# A minibinder against a peptidase C39 domain

The target is a peptidase C39 domain-containing protein from an unclassified Candidatus Peregrinibacteria bacterium.

Target sequence: MDRLPVRSSAQTENWLCGPMGLKMVMQYLGKRSHERKIARLARATQEYGTTGEGLIFAAKQYGFHEAHIRDHSTIDDIRTFIHNRRMPVIVDYWSGDDGHYSVVTGIDDEDDENIHFQDPALGHECSWPINDFLRNWFDFETPYLVNKEDIILQRMIVLQNHITQTRTDIQKTLS

Starting binder: MTRAERILALAGGRLESEEEVRRFAIRLFREVFGDPFPDDLYEARLETFVDGLIAAWDRRARQ

None of these binders has been made or assayed; all structures and binding effects are computed predictions.

## Helices 1 and 3 against the target's aromatic residues

The first mutant changes the binder at three places: A4W, A44D and F49V. A4, in helix 1, touches target W94 and D97, while in helix 3 A44 meets target R135 and F49 meets F140. Predicted affinity falls sharply. No reliable bound arrangement emerges, so the starting design remains the current lead. Crowding at position 4 or lost aromatic contact at 49 could be responsible.

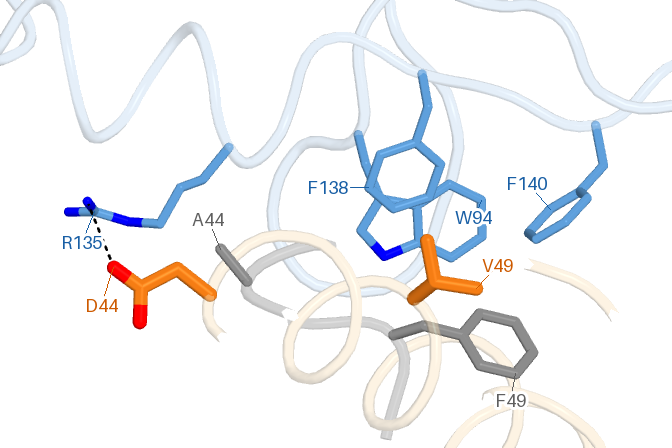
F49V and A44D near target W94, R135, F138 and F140, with old side chains gray, new ones orange and target residues blue. Throughout, dashed lines are the polar contacts of just the one model drawn; the text goes by what most predictions agree on, which may be fewer bonds.

I7W enlarges a helix 1 residue that rests against target L145. Computed binding goes down. The binder docks differently and W7 finds no lasting partner, suggesting that the indole does not fit where isoleucine did.

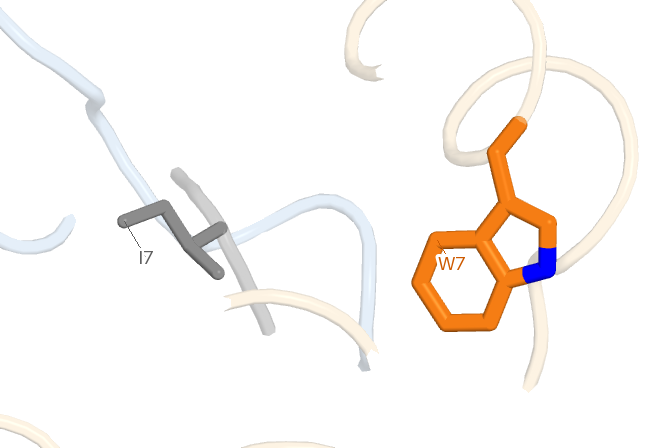
I7W in superposed models, with no target residue near enough to draw.

T48A trims a helix 3 residue lying against target F138. This mutant is expected to be a stronger binder and becomes the current lead. A48 keeps the F138 contact, and its backbone now hydrogen-bonds to target W94. Removing the branched, polar side chain probably lets the helix settle more comfortably against these rings.

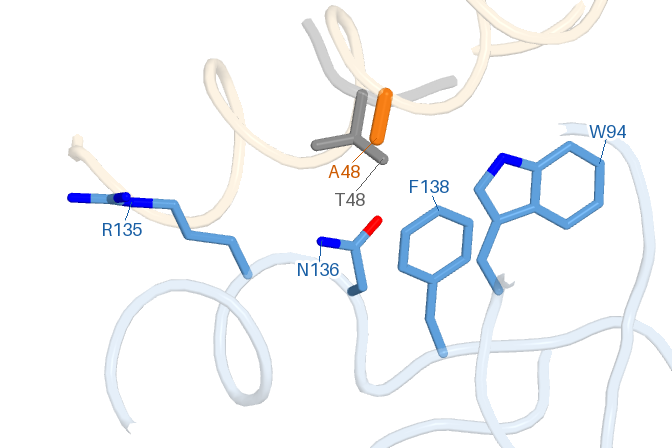
T48A beside target W94, R135, N136 and F138.

## The start of helix 1 and the acidic patch

Next come R3K, F37I and A48V. Binder R3 lies against target W94, D98, F140 and P143, forms a salt bridge with D139 and hydrogen-bonds to the target backbone. Binder F37, in a loop, has no persistent partner, and A48 sits by target W94 and F138. Predicted affinity is essentially unchanged, and the lead stays. K3 keeps the salt bridge over a smaller footprint, and I37 remains unengaged. V48 touches target R135, N136 and F138 but gives up the W94 hydrogen bond, so gains and losses may cancel.

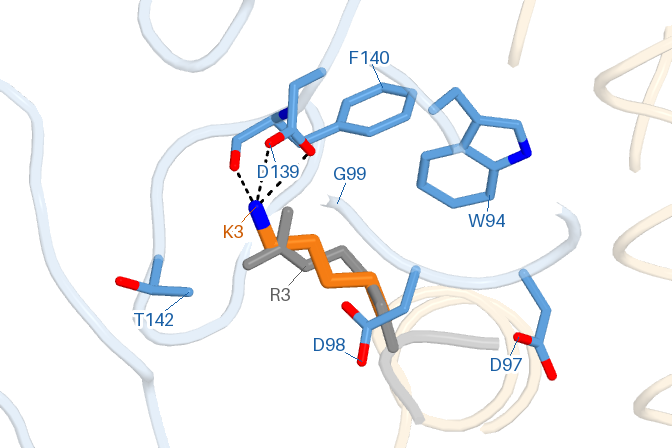
R3K among target W94, D98, D139 and F140.

R3K appears again, with L28F and R59D. Binder L28, in helix 2, touches target L145, and R59, in helix 3, pairs with target D97. Computed binding holds level, so nothing is kept. K3 still pairs with D139, F28 reaches F140 instead, and D59 disengages. The R59 salt bridge may be dispensable, although a new one between binder R6 and target E47 could mask its loss.

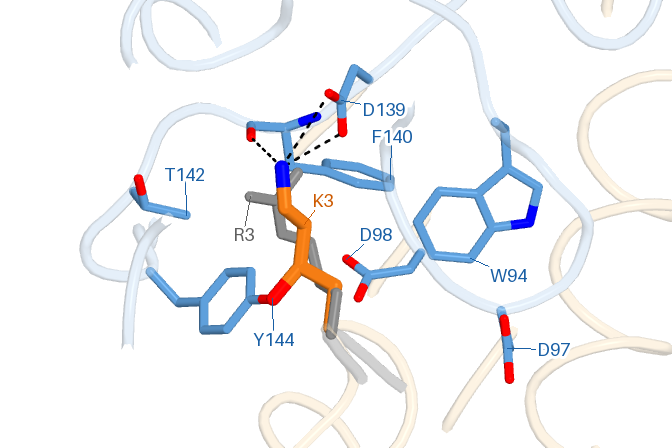
R3K with target W94, D98, D139, F140 and T142.

The following mutant joins R3K to R6H and P36V. Binder R6 lies along target E47, P143 and Y144, while P36, in helix 2, makes no regular contact. Predicted affinity rises, and all three changes enter the current lead. K3 holds D139, H6 keeps E47 and P143, and V36 adds a nonpolar contact with target I151. Since both earlier K3 mutants were neutral, the gain more likely comes from H6 or V36, but neither is tested alone.

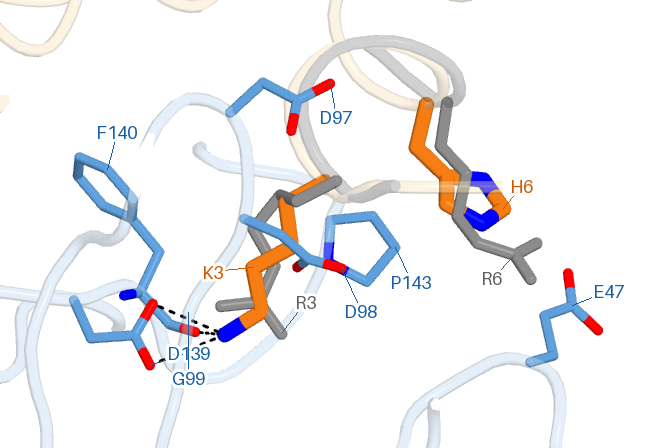
R3K and R6H near target E47, D98, D139, F140 and P143.

## Helix 3 and the neighboring contacts

A44P, R45L and A48G all alter helix 3. Binder A44 touches target R135 and A48 touches F138, while R45 lies across both and hydrogen-bonds to target Q154 and the L134 backbone. This is expected to be a much weaker binder. P44 and L45 stay in contact, but the hydrogen bonds from 45 disappear and G48 only grazes the surface. Proline and glycine together may well destabilize the helix.

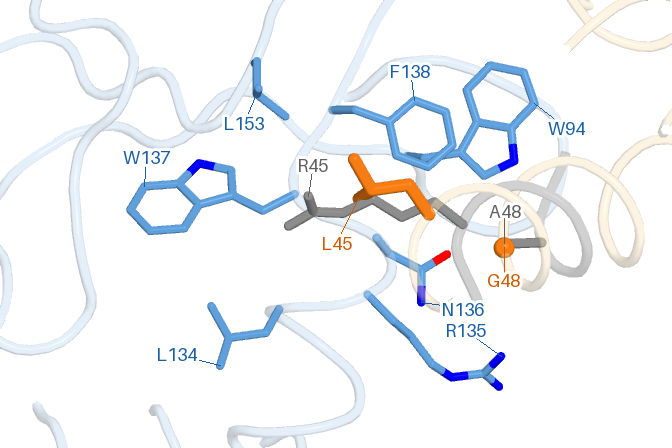
R45L and A48G facing target W94, L134, R135 and F138.

L10E, L28I and A56D place one change in each helix. Binder L10 brushes target P143, L28 touches L145, and A56 sits at the edge of D97. Predicted affinity decreases. E10 and I28 make no sustained contact, D56 brings a negative charge beside D97, and binder T2 loses its hydrogen bonds to that aspartate. Repulsion and reduced nonpolar contact are both plausible causes.

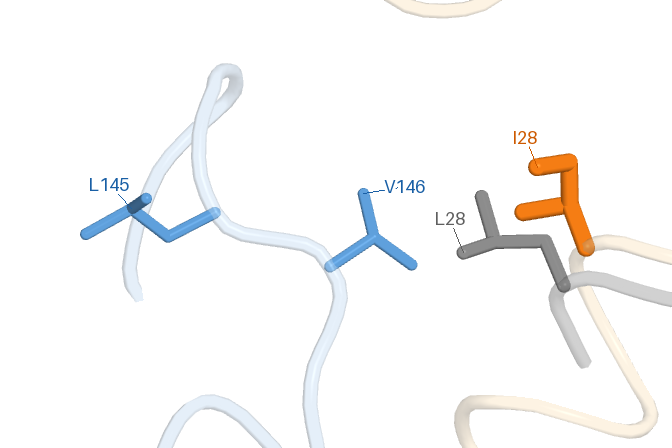
L28I near target L145 and V146.

Back in helix 3, the changes are L41F, R45E and F49K. Binder L41 touches target L134, R45 spans R135 and F138, and F49 meets F140. Computed binding goes down steeply. The binder shifts: F41 and E45 lie against R135, while K49 moves to W94 and F138 and hydrogen-bonds to N136. Binder F33 and F37 also lose their hydrophobic partners. Burying a charge among aromatic rings is a likely cost, though the other changes may contribute.

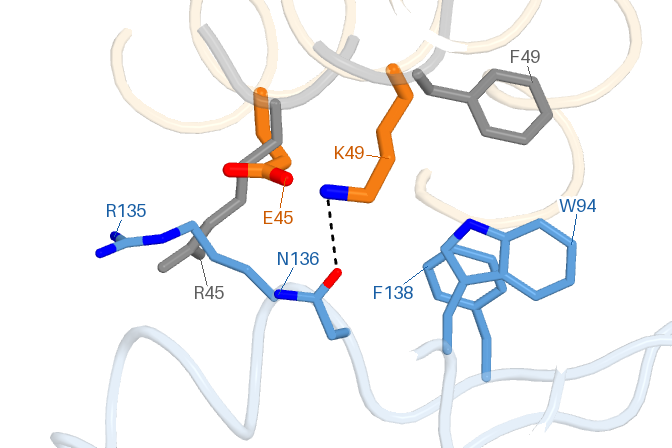
R45E and F49K in superposed models, with target W94, R135, N136 and F138.

T2R, H6R and G52A come next. Binder T2, just before helix 1, hydrogen-bonds to the side chain and backbone of target D97. H6 touches target E47 and P143, and G52, in helix 3, skims G96 and D97. Predicted affinity falls. R2 and R6 form salt bridges with D97 and E47, but T2's hydrogen bonds are gone. A52 presses against W94 and D97, and binder A48 loses its contacts. The added methyl may prop helix 3 away from the target.

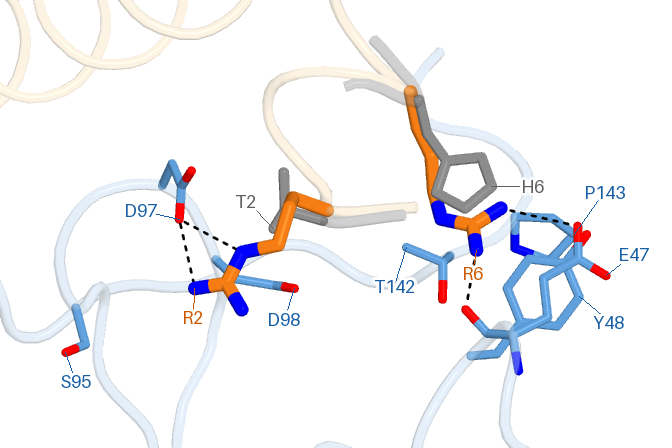
H6R and T2R near target E47, D97, D98 and P143.

R45F alone replaces the arginine that lies across target R135 and F138 and hydrogen-bonds to L134 and Q154. Computed binding hardly moves, and the lead is retained. F45 makes no hydrogen bonds but touches target R135, W137, F138 and L153. Nonpolar contact apparently compensates, so this position does not require a positive charge.

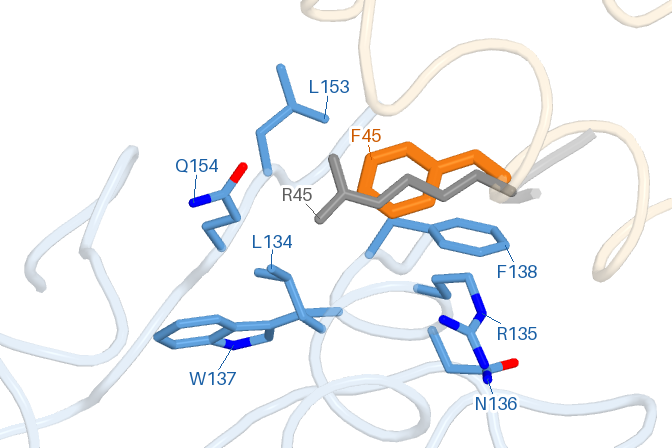
R45F among target R135, W137, F138, L153 and Q154.

## The inward face of helix 1

A4L, I7A and R45K are combined. Binder A4 touches target D97 and shares a backbone hydrogen bond with it, I7 has no consistent target contact in the current lead, and R45 sits as before. Predicted affinity decreases greatly. K45 reproduces the arginine's contacts, L4 adds W94, and A7 merely brushes L145, while binder T2 and A48 lose hydrogen bonds to D97 and W94. Suspicion therefore falls on helix 1, through crowding at 4 or a cavity at 7.

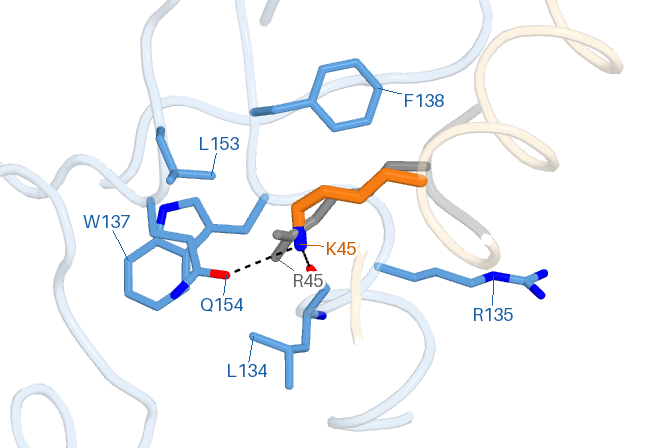
R45K beside target L134, R135, F138 and Q154.

The next changes are K3E, A44H and G52E. Binder K3 pairs with target D139, A44 touches R135, and G52 lies just off G96 and D97. The mutant is expected to be a far weaker binder. E3 loses the salt bridge and sits close to the like-charged D98 and D139, the most obvious liability. H44 still touches R135. E52 hydrogen-bonds to W94, but binder A48 again loses its contacts as position 52 grows.

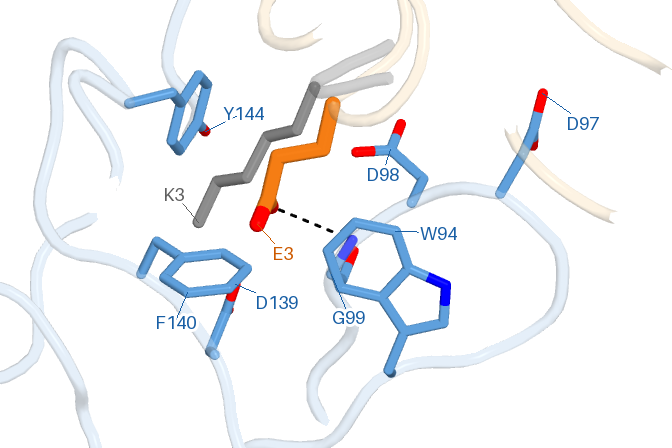
K3E among target W94, D97, D98, D139 and F140.

I7K puts a charge in place of the isoleucine, which has no regular target partner in this lead. Predicted affinity falls drastically. The complex can no longer be modelled with confidence. Target contacts do not explain this, but together with I7W and the I7A mutant it suggests that isoleucine helps pack the binder or position helix 1.

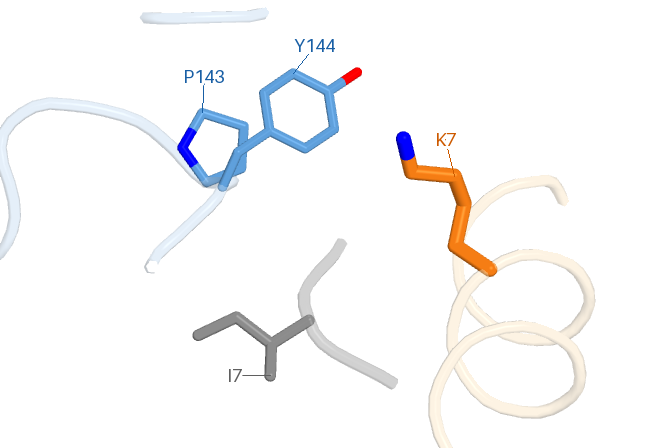
I7K in superposed models, near target P143 and Y144.

## Helices 2 and 3 around the rim

D35E lengthens a helix 2 side chain that makes no stable contact in the current lead. Computed binding stays about the same, and the change is not kept. E35 forms a salt bridge with target K148, but such a pair is probably too exposed to water to add much.

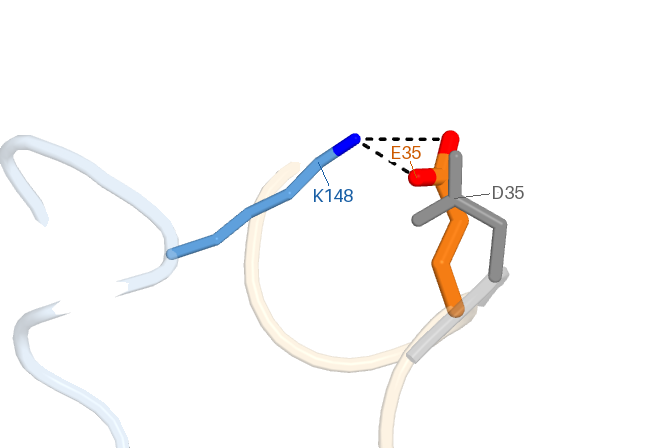
D35E and target K148.

A44W, R45F and A48I enlarge the nonpolar face of helix 3, where the existing residues cover target R135 and F138 and A48 hydrogen-bonds to W94. Predicted affinity decreases. W44 touches R135, F45 reaches L153, and I48 spreads over W94, R135, N136 and F138 without the hydrogen bond. R45F was neutral alone, so bulk at 44 or 48 is the likelier problem.

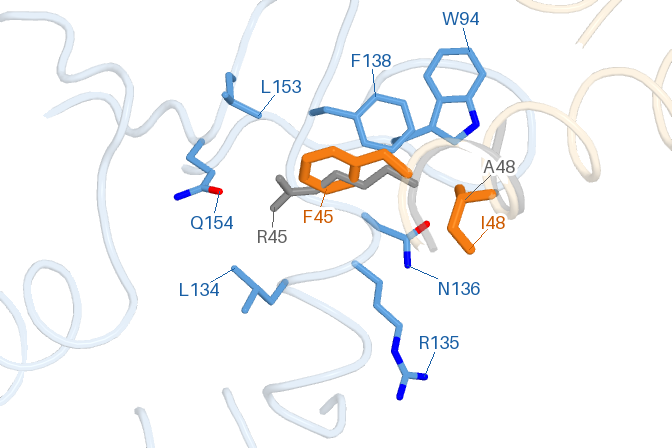
R45F and A48I against target W94, R135, F138 and L153.

A44G, R45T and A55I also lie in helix 3. Binder A44 and R45 both touch target R135, with R45 also reaching L134, F138 and Q154, while A55 has no settled partner. Computed binding goes up, making this the current lead. G44 only skims R135, T45 hydrogen-bonds to the R135 backbone and keeps F138, and I55 gains target G96 and D97. Binder A4, H6 and L10 also pick up contacts. Smaller residues at 44 and 45 may improve the seating while I55 extends the interface, but their shares cannot be separated.

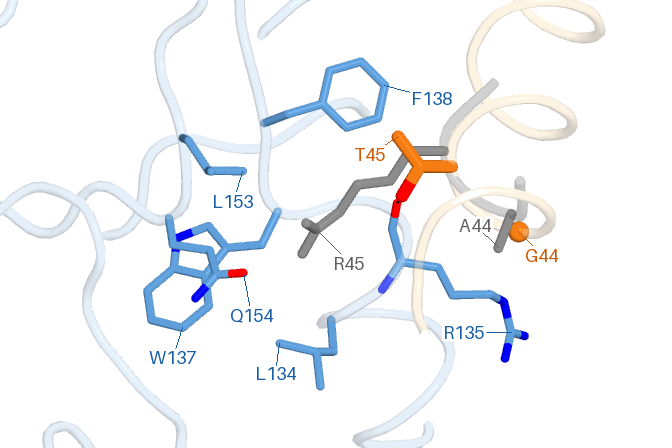
R45T and A44G near target L134, R135, F138 and Q154.

V32R changes a helix 2 residue that touches target N147. Predicted affinity shows no real change, so valine stays. R32 lies against target V146 instead and forms no salt bridge, apparently trading one modest contact for another.

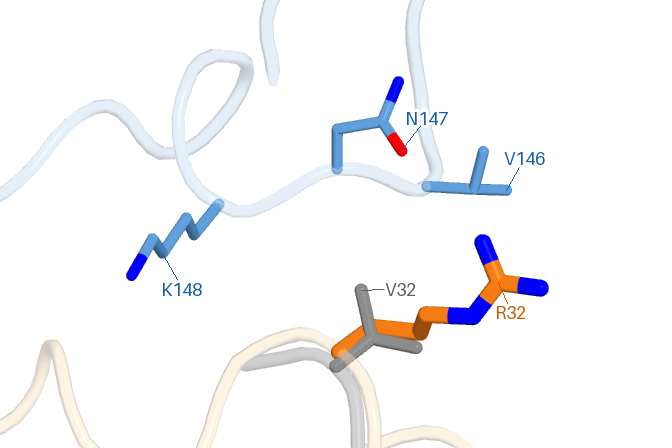
V32R near target V146, N147 and K148.

A56H enlarges the helix 3 residue at the fringe of target D97. This mutant is expected to be a weaker binder. H56 touches and hydrogen-bonds to D97, but binder T2 loses its own hydrogen bonds there and A4 loses target W94. As with the A56D mutant, a larger residue here seems to disturb how helix 1 meets D97.

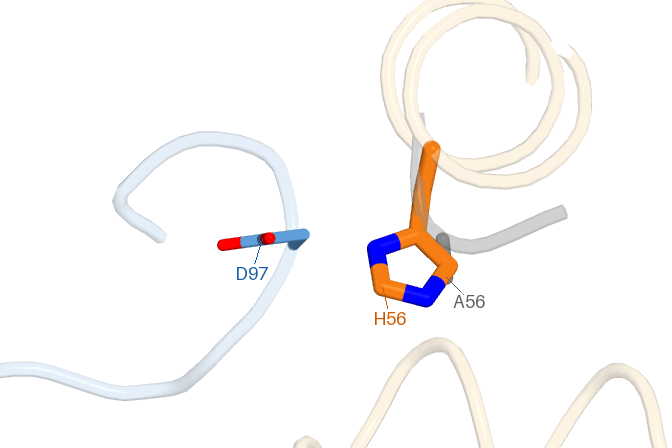
A56H beside target D97.

## What the target wants from a binder

The best design carries R3K, R6H, P36V, A44G, R45T, T48A and A55I. It is expected to be a much stronger binder than the starting design, and its interface is modelled with confidence.

Final binder: MTKAEHILALAGGRLESEEEVRRFAIRLFREVFGDVFPDDLYEGTLEAFVDGLIIAWDRRARQ

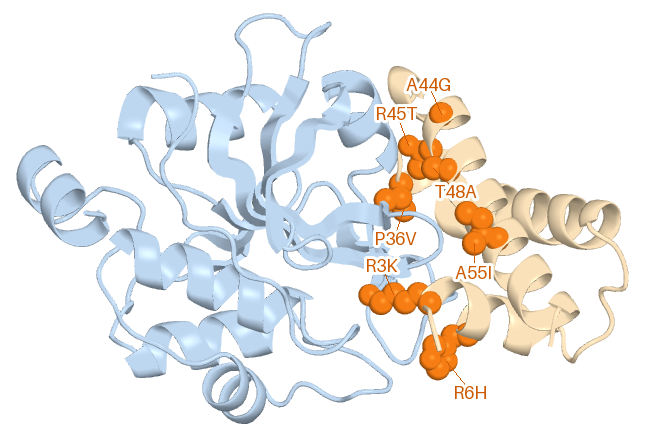
The final complex, with the target pale blue, the binder pale orange and side chains that differ from the start shown as orange spheres.

At the target's acidic patch, the predictions favor a precise fit from the start of helix 1: T2 hydrogen-bonding to D97, a positive residue at 3 paired with D139, and a small A4 against W94. Binder I7 is best left alone, since it is sensitive even when it makes little direct contact.

Across target F138, F140, L145, V146, I151 and L153, the favored design presents hydrophobic side chains, including binder I7, L10, L28, F33, V36, F37 and F49. Helix 3 fares best with small residues at 44, 48, 52 and 56, and alanine at 48 is the only gain shown by a single change. Position 45 accepts arginine, phenylalanine or, in the final combination, threonine, and I55 adds contact with target G96 and D97.

The predictions argue against acidic residues beside target D97, D98 or D139, charge at binder positions 7 or 49, proline within helix 3, and bulk where the helices approach the target closely. Extra salt bridges at the rim bring no computed gain here, and a new contact is a poor trade if it displaces the start of helix 1.